Mutating a nanobody against a Xenorhabdus DUF551 protein

The target was a DUF551 domain-containing protein from Xenorhabdus: MTKEIPWVNIQDRMPEKDGGFPPLCLVYYTYIGGYNQPVTGTGYDWWDTNKEQWEEHENNEVTHWCYMDDIPAP

The starting design was a 122-residue nanobody (VHH): EVQLVESGGRLVRTGGSLRLSCAASGFTSSNDEEGWFRQAPGKEREVVAAIYIGFGATWHADSVKGRFTISRDNAKNTVYLQMNSLKPEDTAVYYCAARAKDEETGVPRDYWGQGTQVTVSS

Structure prediction before any mutation:
């Protein structure tokens, strides 16, 4: 049985605090890199629920996210 | 079960430095998260810094970025908050906290220390 990352589209909902802790997420992002080329990747980032911003990525670069705790075990 | 014991809070002058420690036991996996919260008189408790134990990824609130640093010594199961350039508005009870799954139920649960007082005088 294939285990998939449970991506959430940012258009559907954003991460929420859990027990007052800021949420750490796996993020799927795209930005325009050198030579005007799109760069797509995954990484982790914190969502700042107060500022409504990603800490290390521009908001318009991230299209999908999932909580780190929701990533399925292999 | 997770148990948290803070230490290190005391009176310091503005501009001073202080390191808080939180000795922890019972953490189970890399998905656990630890943090420092603070509560000033008449205010709601707020998160100051957090660390995701497995990756060691850290987060700091804007009000403390560049002044406070969360860190962890995995061998000692101890999380620290290094506080530099202290200001009177940093005066609060500081709590160590963790979010981890309850080993008996598997349900996420928050664990709190008793708190340690930090007072910054002018």
């Amino acid at each position: 049985m294939t285990k998939e990352i449970p991506w959430v589209n940012i258009q559907d909902r954003m991460p929420e605090k859990d027990g007052g802790f800021p949420p750490l997420c796996l993020v799927y992002y795209t930005y325009i890199g050198g030579y005007n080329q799109p760069v797509t990747g995954t990484g982790y980032d914190w969502w700042d629920t107060n500022k409504e911003q990603w800490e290390e990525h521009e908001n318009n670069e991230v299209t999908h996210w999932c909580y780190m705790d929701d990533i399925p075990a292999p | 079960e997770v148990q948290l014991v803070e230490s290190g809070g005391r009176l310091v002058r503005t501009g001073g430095s202080l390191r808080l420690s939180c000795a922890a036991s019972g953490f189970t996996s890399s998905n656990d998260e630890e943090g420092w919260f603070r509560q000033a008189p008449g205010k709601e408790r707020e998160v100051v810094a957090a660390i995701y134990i497995g990756f060691g990824a850290t987060w700091h609130a804007d009000s403390v970025k560049g002044r406070f640093t969360i860190s962890r010594d995995n061998a000692k199961n101890t999380v620290y908050l290094q506080m530099n350039s202290l200001k009177p508005e940093d005066t609060a009870v500081y709590y160590c906290a963790a979010r981890a799954k309850d080993e008996e139920t598997g349900v996420p649960r928050d664990y709190w220390g008793q708190g340690t007082q930090v007072t910054v005088s002018s």

Every structure and binding effect described here was computed, not measured. Residues are numbered sequentially along each chain, without an antibody numbering scheme.

In the starting model, the nanobody's E33, F37, A97 and R99 gathered around target F21, while its V47, A50 and W59 met target P22. CDR2 lay across target W46, with Y52 also reaching target L24, M68 and D69, and the T58 backbone hydrogen-bonding to W46. Salt bridges joined binder R99, D62 and K65 to target D18, K51 and E55, respectively. Each candidate below was made by mutating the baseline, meaning the best nanobody up to that point.

1. The N31→Y, Y52→S candidate, modelled with the target, was seemingly a weaker binder than the start. In CDR1, N31 had only grazed target D69, whereas Y52 had packed against target L24, W46 and M68 and hydrogen-bonded to D69. Losing that ring was the likelier cause, but there was no reliable pose to check, and neither mutation was isolated.

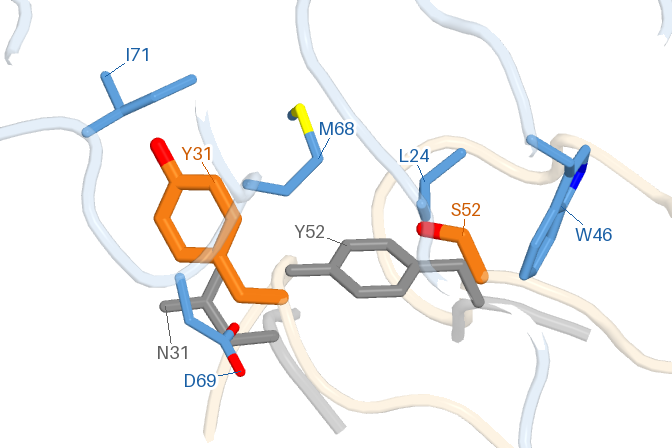
Y52→S and N31→Y near target L24, W46, M68 and D69, with old side chains gray, new ones orange and target residues blue. The close-ups each come from a single predicted structure, whose polar contacts are dashed; the text follows the consensus of the predictions, so the two can differ.

2. Y52→R with A57→S left the nanobody about as sticky as before in the prediction, so the baseline stayed. R52 kept target L24 and M68 and formed a salt bridge with D69, but gave up W46. Nearby in CDR2, S57 lost alanine's contact with target Y44 and added a hydrogen bond to W46. The gains and losses may have cancelled.

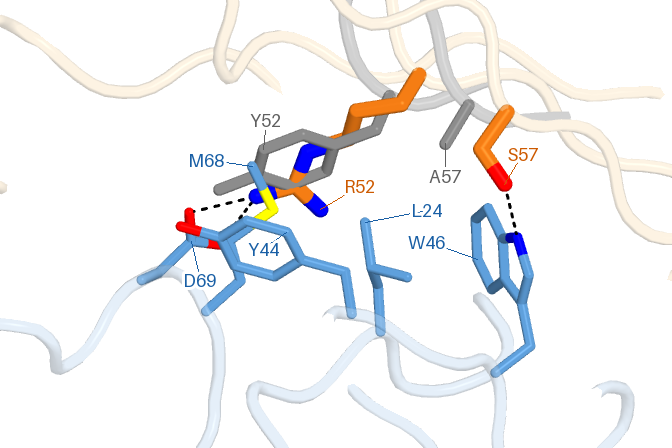
Y52→R and A57→S with target L24, Y44, W46, M68 and D69.

3. F55→L with R99→N gave a predicted affinity gain and became the baseline. In CDR2, L55 touched target Y44 as well as M68, where phenylalanine had reached only M68. In CDR3, N99 stayed against target F21 but lacked arginine's salt bridge to D18. Leucine may have fitted its hydrophobic patch better, though this pair could not show which mutation helped.

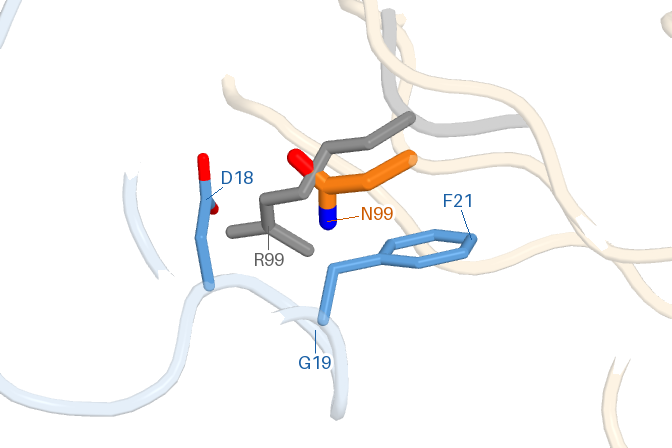
R99→N with target D18, G19 and F21.

4. After A57→E and A98→I, the nanobody was expected to hold on about as tightly as the baseline, and neither was kept. Position 57 exchanged a contact with target W46 for one with L24, while position 98 in CDR3 only brushed target F21 either way. Binder D110 picked up a hydrogen bond to the target G20 backbone, with no evident net benefit.

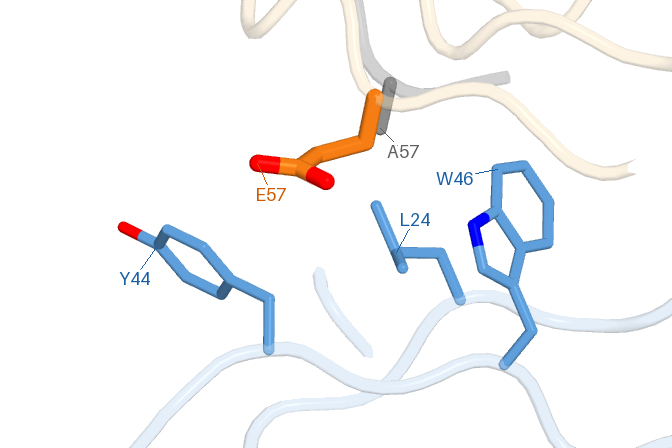
A57→E with target L24, Y44 and W46.

5. The Y52→R, N99→H candidate was modelled as a far weaker binder. Y52 had covered the patch around target W46, and N99 had rested on target F21; their replacements could not be placed with confidence. Since R52 had been tolerated in candidate 2, either H99 or the different surroundings, including the absence of S57, may have mattered.

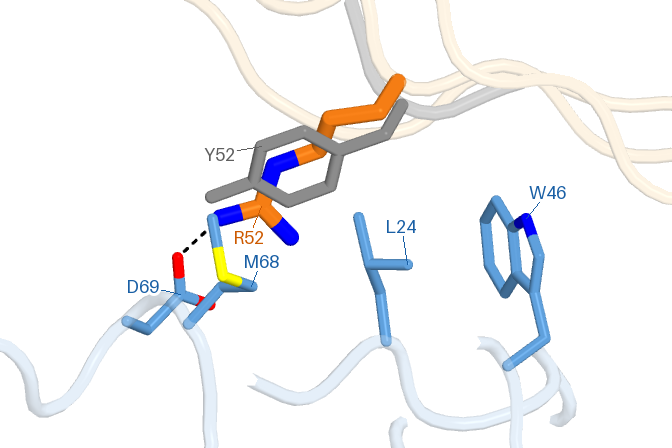
Y52→R with target L24, W46, M68 and D69.

6. N31→D made no real difference to predicted stickiness and was not carried forward. Asparagine had scarcely reached target D69, and aspartate put a like charge near it. Any repulsion apparently cost little, perhaps because water screens charges at the rim of an interface.

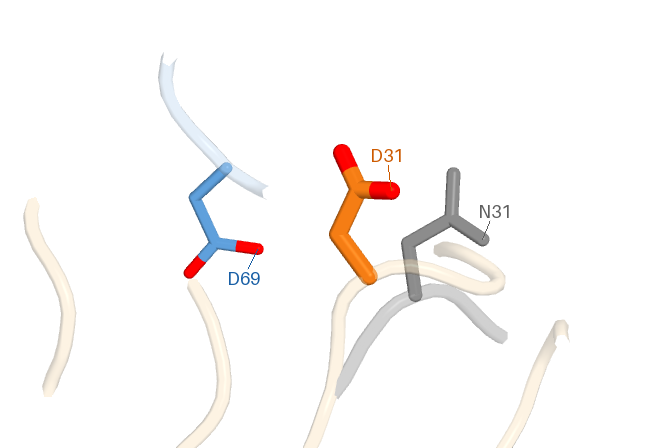
N31→D beside target D69.

7. E33→D, G35→N and Y52→K together brought a large loss in predicted affinity. In CDR1, E33 had lain against target D18 and F21, with G35 just skimming F21. No dependable pose emerged. Lysine cannot reproduce tyrosine's flat packing surface, and a side chain at 35 might have crowded F21, but the three effects could not be separated.

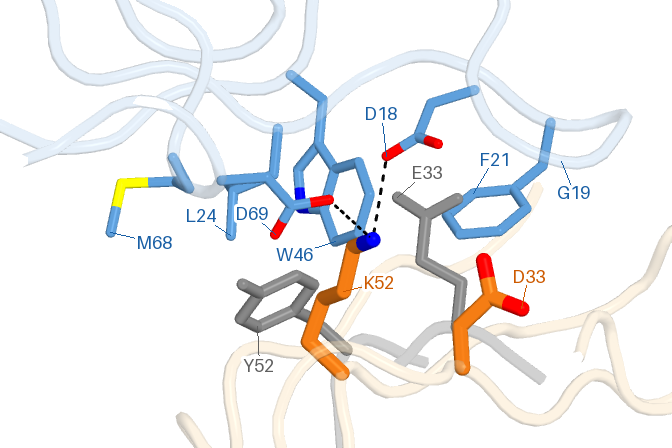
Y52→K and E33→D with target D18, F21, L24, W46, M68 and D69.

8. After A50→F, the nanobody was predicted to grip far more loosely than the baseline. This CDR2 alanine had nestled against target F21 and W46. The mutant had no trustworthy pose, but a reasonable inference was that a space suited to a methyl group could not take a phenyl ring as well.

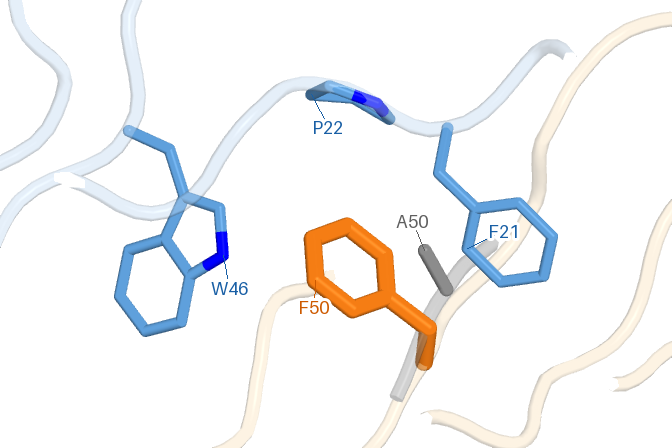
A50→F with target F21, P22 and W46.

9. The Y52→I candidate came out of modelling as a much weaker binder, with no convincing placement on the target. Here the loss belonged to position 52 alone. Isoleucine is hydrophobic, but also short and branched, so it probably could not span target L24, W46 and M68 as tyrosine had, and it offered D69 no polar partner.

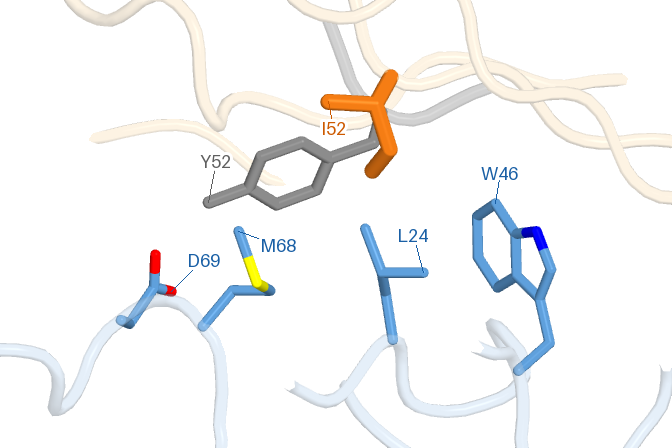
Y52→I with target L24, W46, M68 and D69.

10. A50→P with Y52→V rendered the nanobody far less sticky in the prediction, and its pose was uncertain. Both original residues had touched target W46. Valine presumably shared isoleucine's lack of reach, while proline, which cannot donate a backbone hydrogen bond, may have disturbed the strand leading into the CDR2 loop.

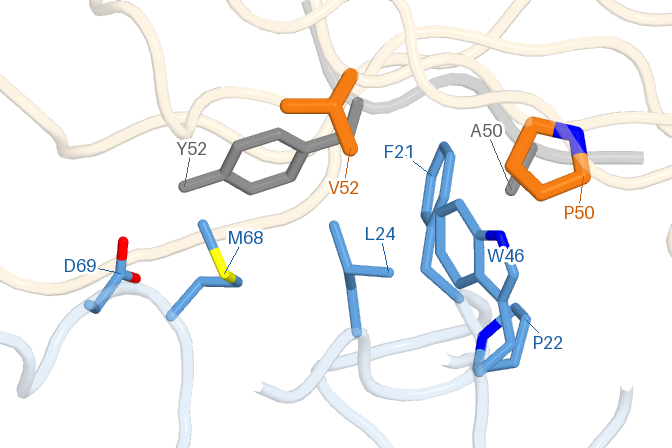
Y52→V and A50→P with target F21, P22, L24, W46 and M68.

11. L55→D produced a steep drop in predicted affinity. Leucine had sat against target Y44 and M68, and the aspartate mutant could not be positioned reliably. A carboxylate is costly to strip of water, and these largely nonpolar neighbours would probably have offered little in return.

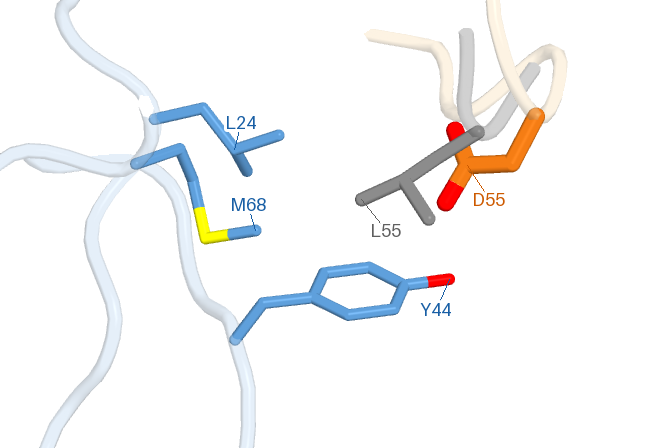
L55→D, laid onto the earlier design's pose, with target L24, Y44 and M68.

12. After E34→L, T58→F and A97→W, the computed hold on the target was far looser than the baseline's. E34 in CDR1 and A97 in CDR3 had been at the fringe of target F21, and the T58 backbone had hydrogen-bonded to target W46. The large rings may have crowded the interface or shifted that backbone, but without a credible pose the cause stayed open.

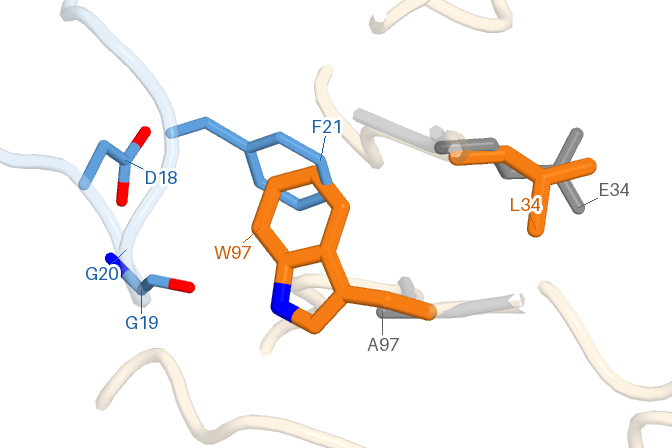
A97→W and E34→L, laid onto the earlier design's pose, with target D18, G19, G20 and F21.

13. The E33→T, E34→M, A57→S candidate, modelled in the complex, was seemingly a far stronger binder and became the baseline. T33 kept the contact with target F21 while removing a negative charge from beside target D18. M34, like the glutamate before it, hardly met F21. S57 still packed against target W46 and added a hydrogen bond to it, although binder Y52 lost its bond to target D69. Relief of repulsion and the new hydrogen bond were both plausible contributors, but no mutation could be credited alone.

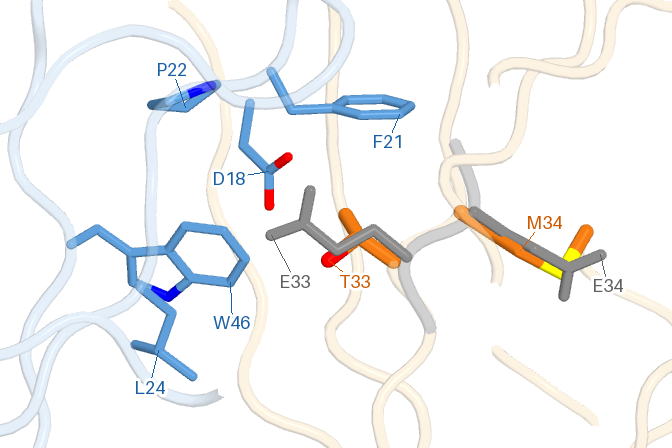
E33→T and E34→M with target D18, F21, P22, L24 and W46.

14. N99→R made the nanobody stickier in the prediction and was carried forward. Asparagine had touched target G19 and F21; arginine kept both and restored the salt bridge to D18, the likely source of the gain. This reversal suggested that candidate 3 had owed its improvement to L55, although arginine may also have behaved differently with the acidic E33 and E34 gone.

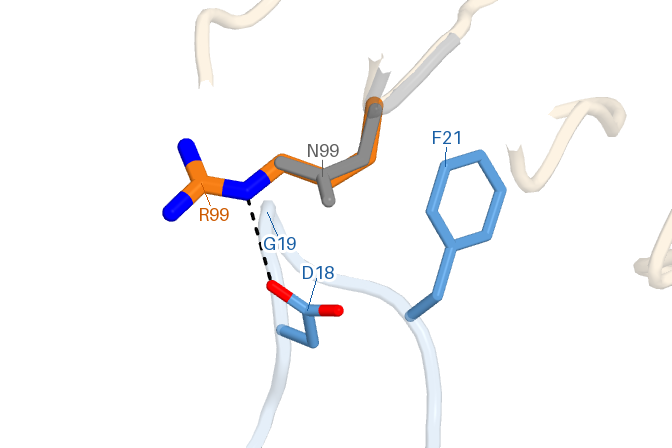
N99→R with target D18, G19 and F21.

15. Y52→D with S57→A led to a predicted affinity loss. D52 still touched target L24 and W46 but no longer reached M68, and it placed a charge against a hydrophobic surface. A57 gained a contact with target Y44 but gave up the hydrogen bond to W46. Either mutation could have accounted for the decline.

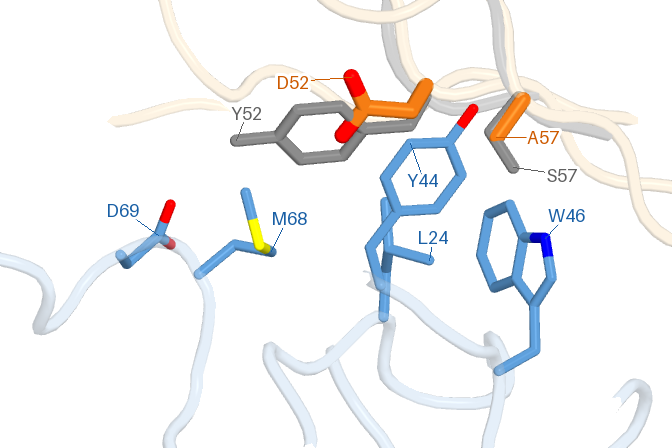
Y52→D and S57→A with target L24, Y44, W46, M68 and D69.

16. After T33→L, the nanobody was predicted to hold on much more loosely than the baseline. Leucine kept target F21 and even added W46, but elsewhere binder V47, W59 and R99 lost touch with target F21, D48 and G19, respectively. The bulkier side chain may have nudged the partners out of register, though the contacts did not fully explain so large a loss.

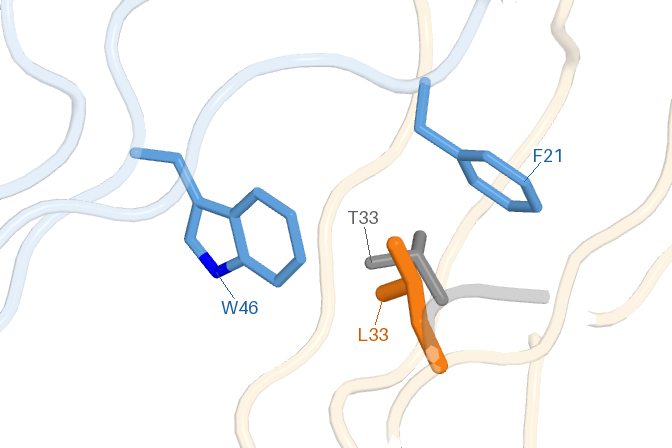
T33→L with target F21 and W46.

The best design overall was candidate 14: EVQLVESGGRLVRTGGSLRLSCAASGFTSSNDTMGWFRQAPGKEREVVAAIYIGLGSTWHADSVKGRFTISRDNAKNTVYLQMNSLKPEDTAVYYCAARAKDEETGVPRDYWGQGTQVTVSS

It differed from the start by E33→T, E34→M, F55→L and A57→S, with position 99 back at arginine. It was predicted to bind far better than the starting nanobody, and its modelled interface carried moderate confidence.

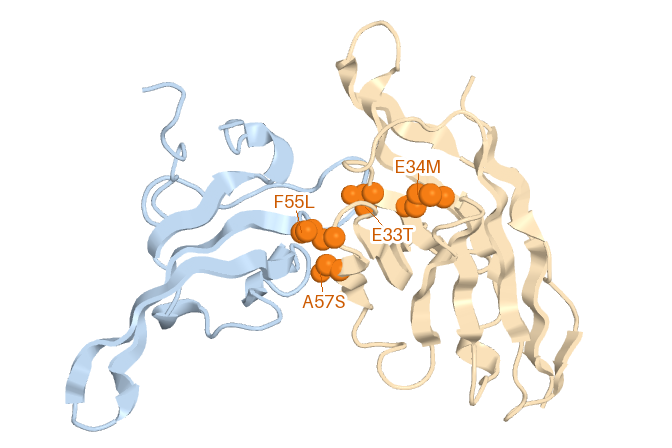
The whole final complex, with the target pale blue, the binder pale orange and the side chains that differ from the start as orange spheres.

Taken together, the predictions favored a binder fitted closely around target F21 and W46. Around F21, that meant framework F37 and V47, a small alanine at 50, and a compact, uncharged threonine at 33. Around W46, it meant W59, the backbone of T58 and a small hydrogen-bonding serine at 57, although serine was never tested alone. Tyrosine was preferred at 52, spanning target L24, W46 and M68; only long-reaching arginine substituted without a predicted loss, and only alongside S57. Leucine suited position 55, next to target Y44. Complementary charges completed the site, with R99 facing target D18 and the untested D62 and K65 facing target K51 and E55.

The predictions argued against bulky hydrophobic residues at 33 or 50, shorter side chains at 52 and an acid at 55, and less directly against an acid beside target D18. The mutations in candidates 4 and 6 suggested there was little to gain at the peripheral positions 31 and 98.